Interviewer: The target is the Xcc1710-like domain-containing protein from Comamonadaceae, with this sequence: MKLQPDAIQGPSITGYGPGWIAVNGEQFHASLVVSSMGQRLDWNVRTFEDLQASHFDALAELGAELVLFGSGDRIRFPQPQWLQTLYARRIGLETMDTQAACRTYNFLAGEGRKVVAALLL

The starting minibinder is: MSEEEYLARLIRRAGDNIYIRFANLIRLKDKNPRLARRLIESMRRRFRGNPRMYRLFLRLQRKFRRMFQ

This is the structural model for those sequences.
Amino acid sequence: MKLQPDAIQGPSITGYGPGWIAVNGEQFHASLVVSSMGQRLDWNVRTFEDLQASHFDALAELGAELVLFGSGDRIRFPQPQWLQTLYARRIGLETMDTQAACRTYNFLAGEGRKVVAALLL
Amino acid sequence: MSEEEYLARLIRRAGDNIYIRFANLIRLKDKNPRLARRLIESMRRRFRGNPRMYRLFLRLQRKFRRMFQ
């Protein structure tokens, strides 16, 4: 049995605005993934139009119970076929604009939930 | 269907998953605060019979309110 600190103090989203998101005080200007389990990763996708299933498949590997997809400055829904791996692994996905995703991430991560925010700027 | 109706449906379909209910309430609060209040009261009734879940509901509701101060 592995006893991990379940108060995994994953990164906090400490600020956001047009074209940027701050994670633990550090600003980022490109799309990113923030995990309550301790990870901050480049997402390597510039725009919604560049999304493919592989971008969402990668999120399924992070151990989250829920993925928050911040689709930029307005809500834009991913194609359902992009989400098949998440569905197969029973990982929820919620789509919202990126600033809403930041707030929702902080709420759930602060409660110790296993949540990932995948954020377009 | 309006975004408010969509969010309300997602909240009700979350079943006992209180974290998903509050995640969607964060979005709904900005759009329709009266409906969000009604859905929170419905959640109170849903979880009232389970003391562990009710204590969690009260804590999450307090946190939710602070977000919109």

Designer: All structures and binding outcomes here are computed predictions, not measurements.

Interviewer: What happens on changing the binder's leucine 60 to phenylalanine?

Designer: The variant ranks lower than the starting design, which remains our template, the best so far. Leu60, in the binder's fourth helix, rests against the target's Phe107 and Glu111. With phenylalanine, no reliable bound arrangement emerges, perhaps because the ring is too bulky.

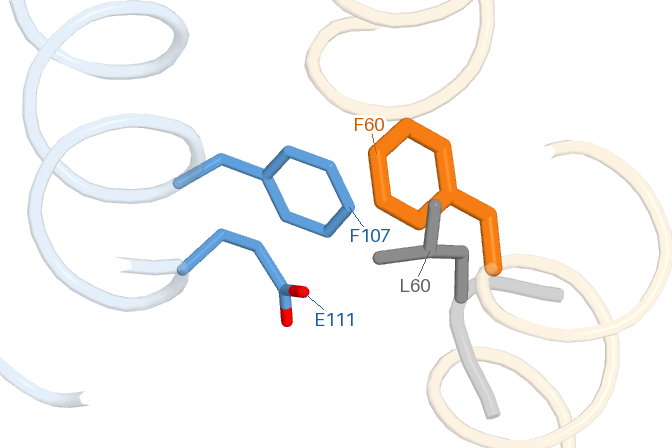
Leucine 60 to phenylalanine beside Phe107 and Glu111, with the old side chain gray, the new orange and target residues blue. Only one of the repeated predictions is pictured each time, with dashes for its possible hydrogen bonds; the text follows the consensus of the predictions, so the two can differ.

Interviewer: And arginine 27 to tyrosine with leucine 60 to asparagine?

Designer: That ranks far worse. Arg27, in the binder's second helix, pairs with the target's Glu94, hydrogen-bonds to the Thr95 backbone and touches Met96. Tyrosine removes that charge, while asparagine makes a greasy contact polar. The variant has no dependable placement, and either substitution could be responsible.

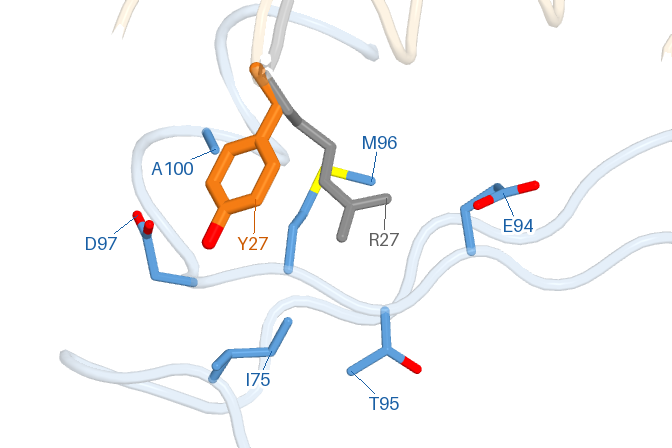
Arginine 27 to tyrosine near Glu94, Thr95 and Met96, overlaid on the template's pose.

Interviewer: What about phenylalanine 22 to leucine?

Designer: It ranks far lower. The binder's Phe22, in helix two, lies against the target's Phe107, and with leucine the docking becomes uncertain. A hydrophobic side chain alone seems insufficient; the broad aromatic face may matter.

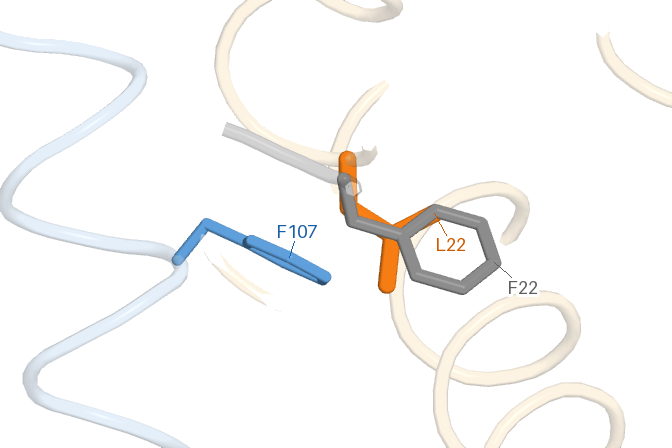
Phenylalanine 22 to leucine beside the target's Phe107.

Interviewer: How does lysine 63 to tyrosine fare?

Designer: Far worse than the template. From the binder's fourth helix, Lys63 leans on the target's Phe107, hydrogen-bonds to its backbone and forms a salt bridge with Glu111. Tyrosine cannot supply that charge, which may be why no convincing complex appears.

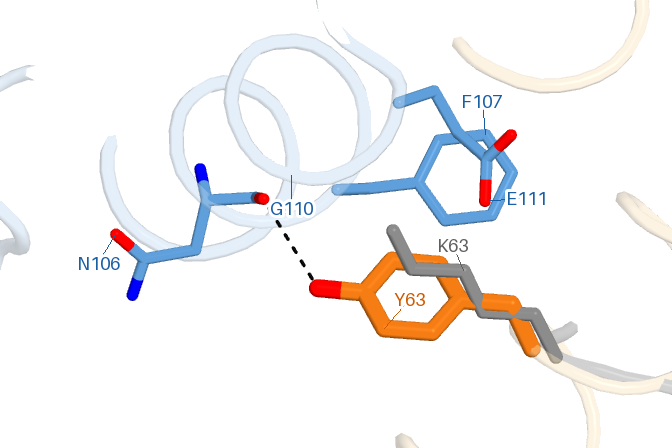
Lysine 63 to tyrosine near the target's Phe107 and Glu111.

Interviewer: Suppose we change asparagine 24 to histidine and lysine 63 to arginine?

Designer: This variant ranks far higher and becomes the template. In the binder's second helix, Asn24 only grazes the target's Glu94, whereas His24 packs against it and forms a hydrogen bond, although the binder's Arg27 loses its salt bridge there. Arg63 keeps the lysine's interactions and adds packing against the target's Gly110 and Glu111, plausibly through its broad, flat charged end. The credit cannot be divided between the substitutions.

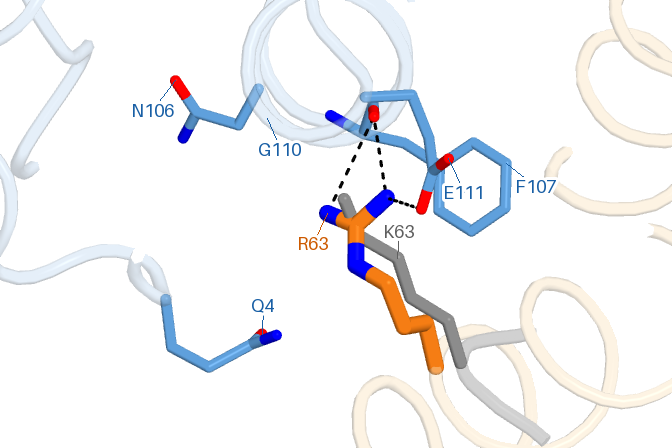
Lysine 63 to arginine near the target's Phe107, Gly110 and Glu111.

Interviewer: What does isoleucine 18 to proline do?

Designer: It ranks far below the new template. Neither residue makes lasting contact with the target, but proline may distort the binder's second helix. The binder's Glu3 also comes near the target's Asp97, bringing two negative charges together.

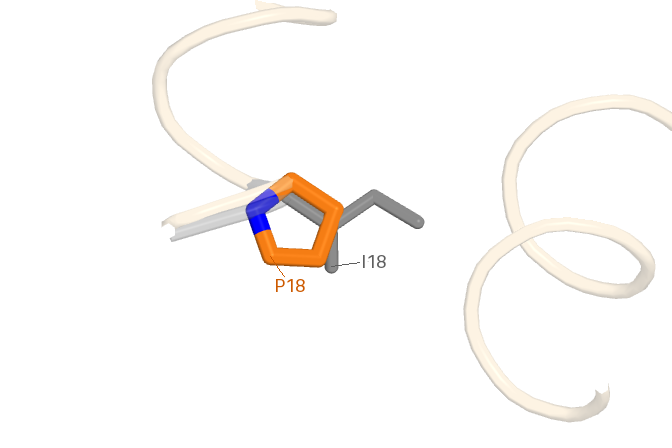
Isoleucine 18 to proline, with no target residue close enough to draw.

Interviewer: And isoleucine 20 to phenylalanine with arginine 63 to methionine?

Designer: The pair ranks far worse. Either residue at binder position 20 touches the target's Leu66. Met63 still meets the target's Phe107 and Glu111, but without the hydrogen bond or salt bridge, and the binder's His24 lets go of Glu94. New salt bridges elsewhere apparently don't compensate, though neither substitution can be blamed alone.

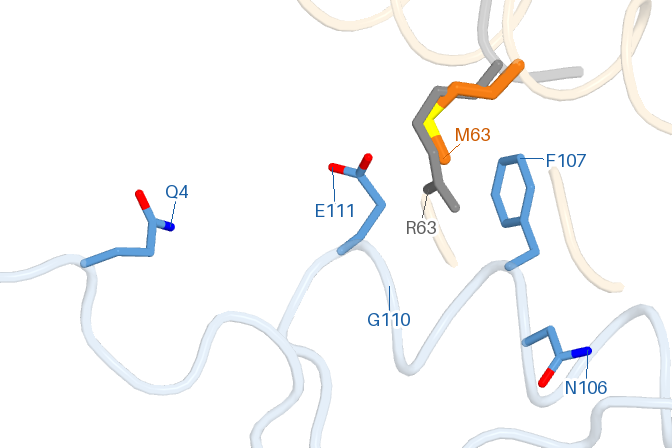
Arginine 63 to methionine near the target's Phe107 and Glu111.

Interviewer: How about aspartate 30 to glutamate with arginine 59 to glutamine?

Designer: That also ranks far lower. The binder's Glu30 preserves aspartate's salt bridge to the target's Arg103. In helix four, Gln59 offers the target's Glu111 only a neutral hydrogen bond where arginine forms a salt bridge. The missing charge is a plausible cause, but the longer acid could contribute.

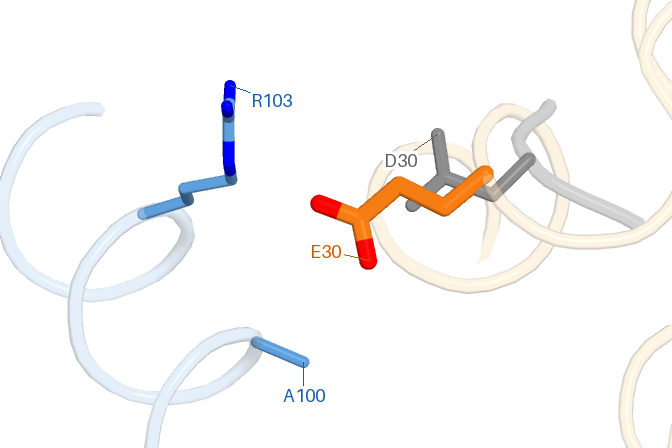
Aspartate 30 to glutamate near the target's Ala100 and Arg103.

Interviewer: Where does leucine 60 to isoleucine land?

Designer: It ranks far worse. Isoleucine still touches the target's Phe107 and Glu111, while the binder's Tyr19 loses contact with the target's Leu108. That hardly explains so large a drop. Since phenylalanine also fares worse here, leucine's particular shape may matter.

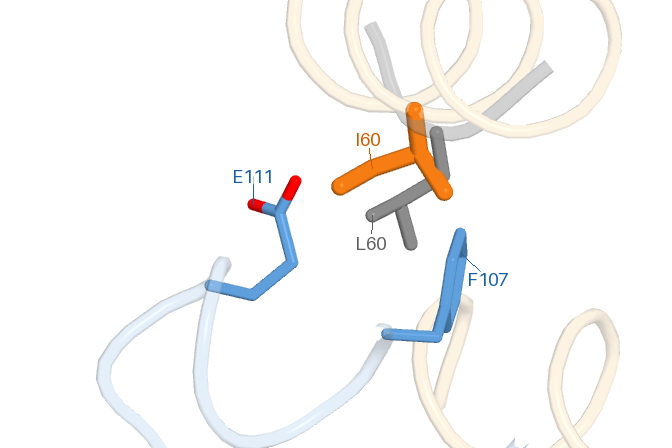
Leucine 60 to isoleucine beside the target's Phe107 and Glu111.

Interviewer: What about leucine 56 to alanine plus arginine 59 to glutamate?

Designer: Together they rank far lower, with no trustworthy docking. In the template, the binder's Leu56 just brushes the target's Glu111, and Arg59 pairs with it. Glutamate would turn that attraction into repulsion, while alanine might loosen the binder's own packing.

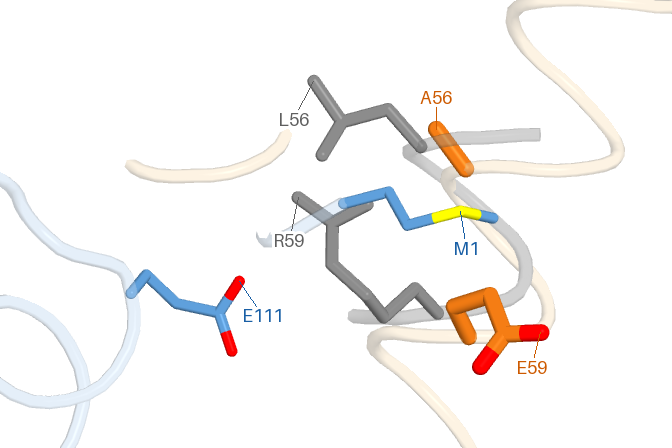
Arginine 59 to glutamate and leucine 56 to alanine near the target's Met1 and Glu111.

Interviewer: And isoleucine 26 to threonine?

Designer: The variant ranks far worse. Ile26, in the binder's second helix, sits against the target's Thr104 and Phe107, but the smaller, more polar threonine scarcely reaches Thr104. The binder's Arg27 also loses its hydrogen bond to the target's Thr95. This spot seems to need hydrophobic bulk.

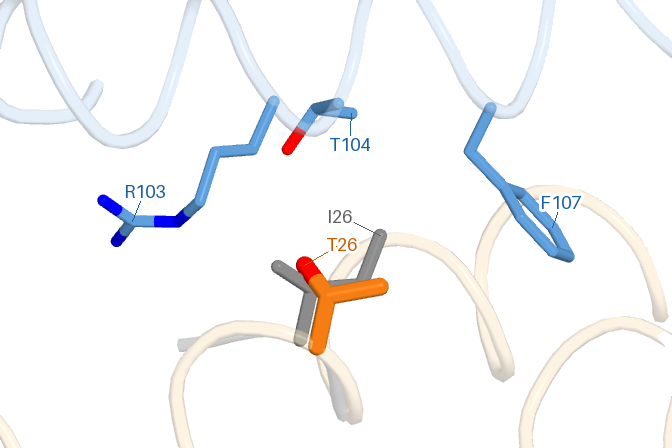
Isoleucine 26 to threonine near the target's Arg103, Thr104 and Phe107.

Interviewer: What comes of alanine 23 to isoleucine with arginine 63 to leucine?

Designer: It ranks far below the template. The binder's Ile23 packs against the target's Thr104 and Leu108, which alanine hardly touches. However, Leu63 gives up the hydrogen bond to Phe107 and the salt bridge to Glu111, and the binder's Ile20 and His24 lose their contacts. Either lost charge or crowding at position 23 could explain it.

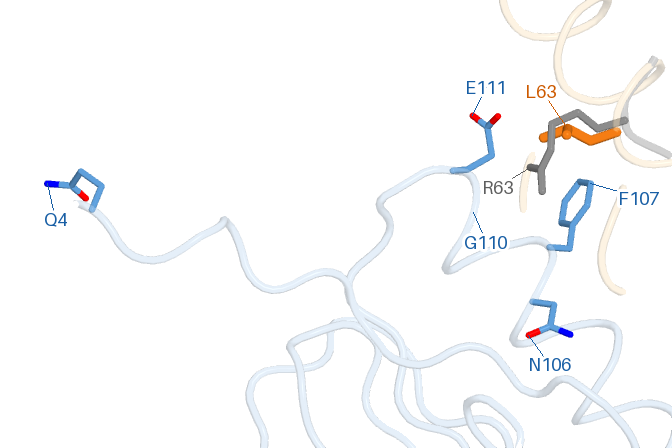
Arginine 63 to leucine near the target's Phe107 and Glu111.

Interviewer: And tyrosine 19 to isoleucine with phenylalanine 64 to methionine?

Designer: This one ranks lower. The binder's Tyr19 spans the target's Leu108, Glu111 and Arg113, whereas the shorter isoleucine reaches only Glu111. Met64 loses phenylalanine's faint contact with the target's Phe107. Several other contacts rearrange, so reduced coverage is only one possible reason.

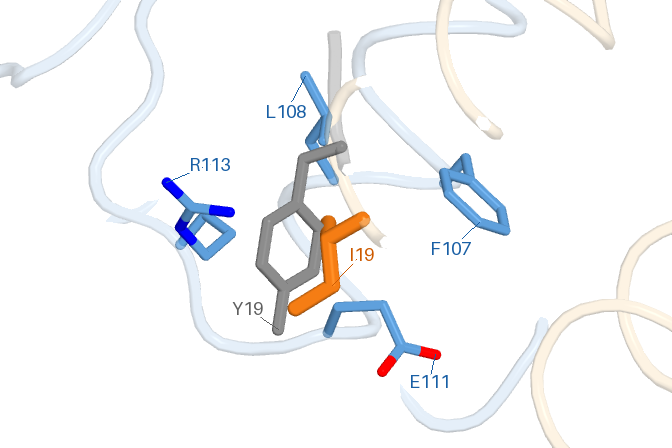
Tyrosine 19 to isoleucine near the target's Leu108, Glu111 and Arg113.

Interviewer: How do phenylalanine 22 to lysine and arginine 63 to lysine fare together?

Designer: They rank far worse, and the binder finds no credible position. Lysine at 63 supports a complex in the starting design, so suspicion falls on Lys22, which replaces the ring against the target's Phe107 with a charged chain. Losing arginine's extra packing may also matter.

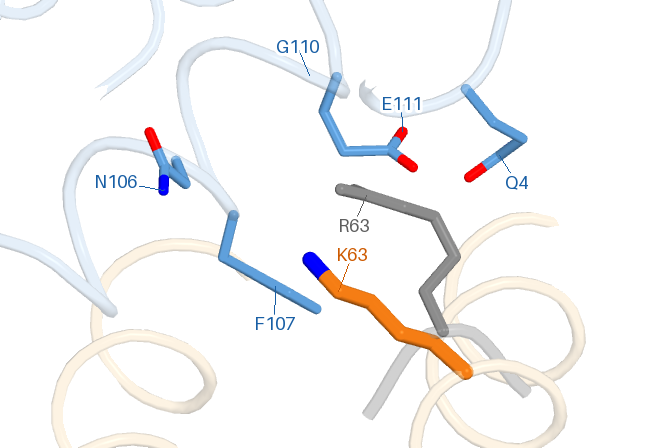
Arginine 63 to lysine near the target's Phe107 and Glu111, overlaid on the template's pose.

Interviewer: What about methionine 1 to glutamate?

Designer: It ranks far better and becomes the template, retaining His24 and Arg63. Neither residue at the binder's tip steadily touches the target. Elsewhere, the binder's Arg13 gains a hydrogen bond to the target's Leu93 backbone and a salt bridge to Glu94, and Arg27 gains contact with Ile75. The binder's Asp30 loses its bridge to Arg103, and Arg63 leaves Gly110. An acid near a helix's start can stabilize it, but the contacts don't establish why the gain occurs.

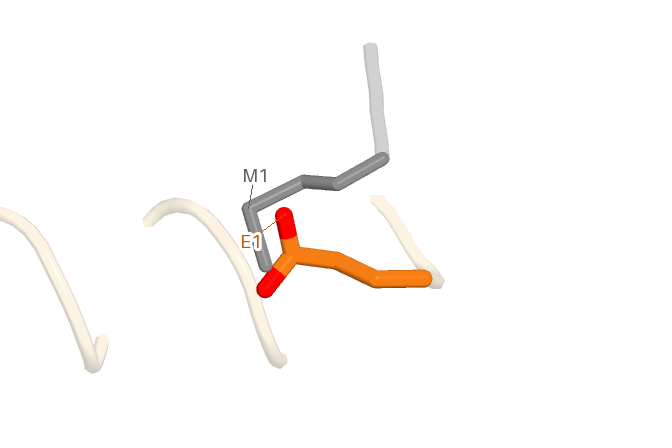
Methionine 1 to glutamate, with no target residue close enough to draw.

Interviewer: And isoleucine 20 to asparagine?

Designer: Against this template, it ranks far lower. The binder's Ile20 packs against the target's Leu66 and Glu94, while asparagine merely skims Leu66. A polar amide is probably a poor partner for that greasy strand residue.

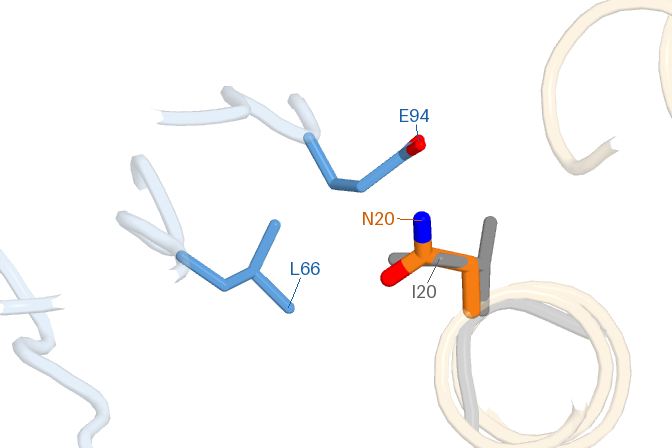
Isoleucine 20 to asparagine near the target's Leu66 and Glu94.

Interviewer: What does isoleucine 26 to glutamine do?

Designer: It ranks far worse. The binder's Ile26 now nestles against the target's Arg103, Thr104 and Phe107, and glutamine leaves the complex poorly defined. Together with the threonine result, this suggests that polar groups don't suit the spot, whether short or long.

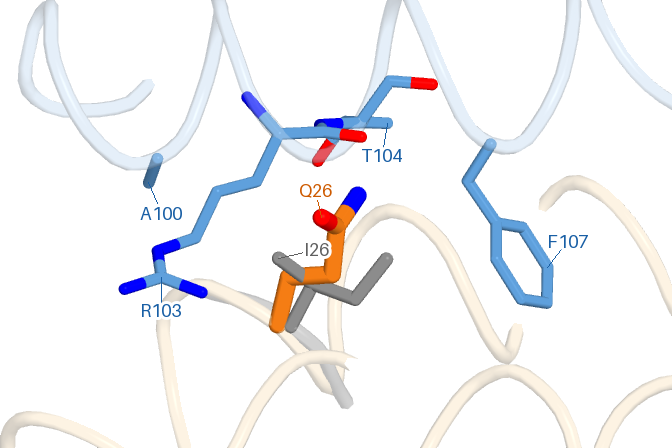
Isoleucine 26 to glutamine near the target's Arg103, Thr104 and Phe107, overlaid on the template's pose.

Interviewer: How about phenylalanine 68 to methionine?

Designer: The variant ranks far lower. Phe68, at the end of the binder's fourth helix, lies against the target's Arg103; methionine makes no lasting contact. The binder's Met67 also loses its backbone hydrogen bond to Arg103. A flat ring may suit arginine better than a flexible chain does.

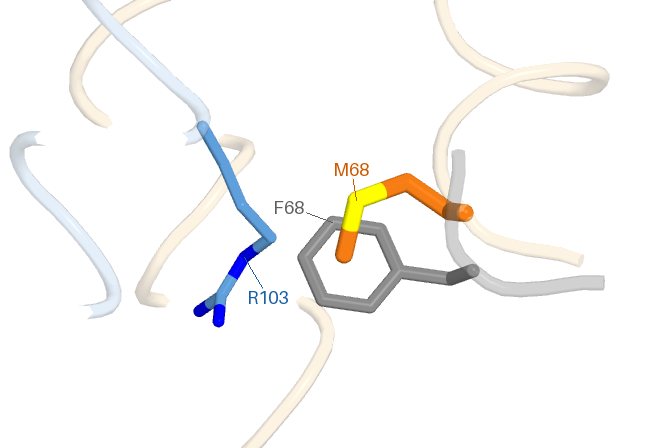
Phenylalanine 68 to methionine near the target's Arg103.

Interviewer: And methionine 67 to glutamine?

Designer: That ranks far worse. The binder's Met67 covers the target's Arg103 and Phe107 and makes that backbone hydrogen bond, while glutamine only grazes Phe107. The binder's Arg13 loses its links to Leu93 and Glu94, though salt bridges form elsewhere. With the two side chains similar in length, hydrophobic character is the likely difference.

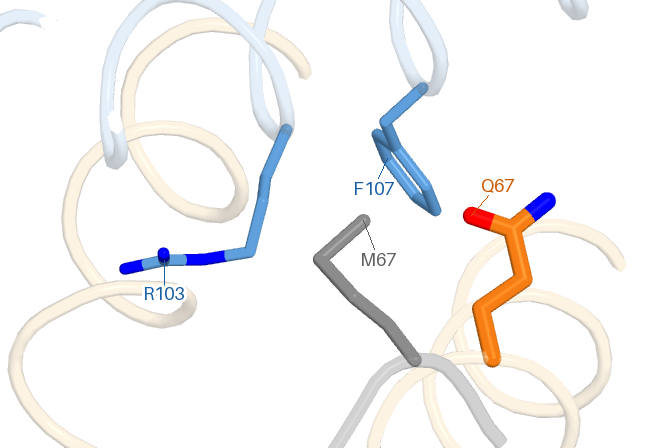
Methionine 67 to glutamine near the target's Arg103 and Phe107.

Interviewer: Which design comes out best overall?

Designer: The one carrying methionine 1 to glutamate, asparagine 24 to histidine and lysine 63 to arginine. It ranks far higher than the start, with a confidently predicted interface, and reads: ESEEEYLARLIRRAGDNIYIRFAHLIRLKDKNPRLARRLIESMRRRFRGNPRMYRLFLRLQRRFRRMFQ

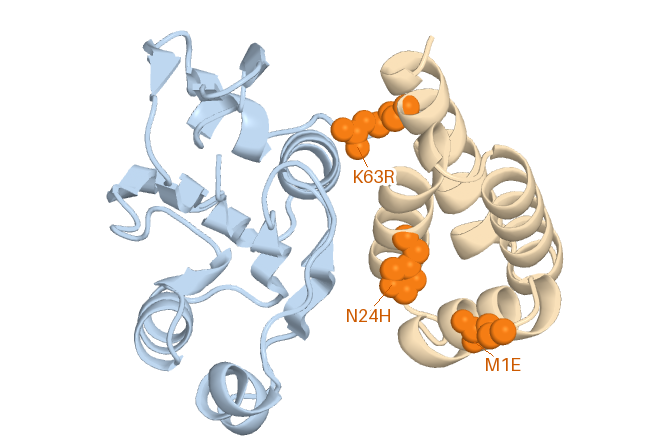
The final complex, with the target pale blue, the binder pale orange and side chains differing from the start as orange spheres.

Interviewer: What does this target want from a binder?

Designer: The predictions favor a close hydrophobic fit around the target's helix bearing Arg103 and Phe107, supplied by the binder's Phe22, Ile26, Leu60, Met67 and Phe68. They favor positive charge facing the target's Glu111, from Arg59 and Arg63, with Tyr19 spread alongside, though much of that evidence comes from paired substitutions.

Along the target's strands, the preferred design sets hydrophobic Ile20 against Leu66 and directs hydrogen-bonding Arg13, His24 and Arg27 toward Leu93, Glu94 and Thr95. Glutamate at the binder's first position is favored despite making no steady contact.

The predictions argue against polar replacements at the hydrophobic positions, removing positive charge near Glu111, and proline at position 18. They also disfavor seemingly mild hydrophobic swaps at positions 22, 60 and 68, where shape appears to matter along with chemistry.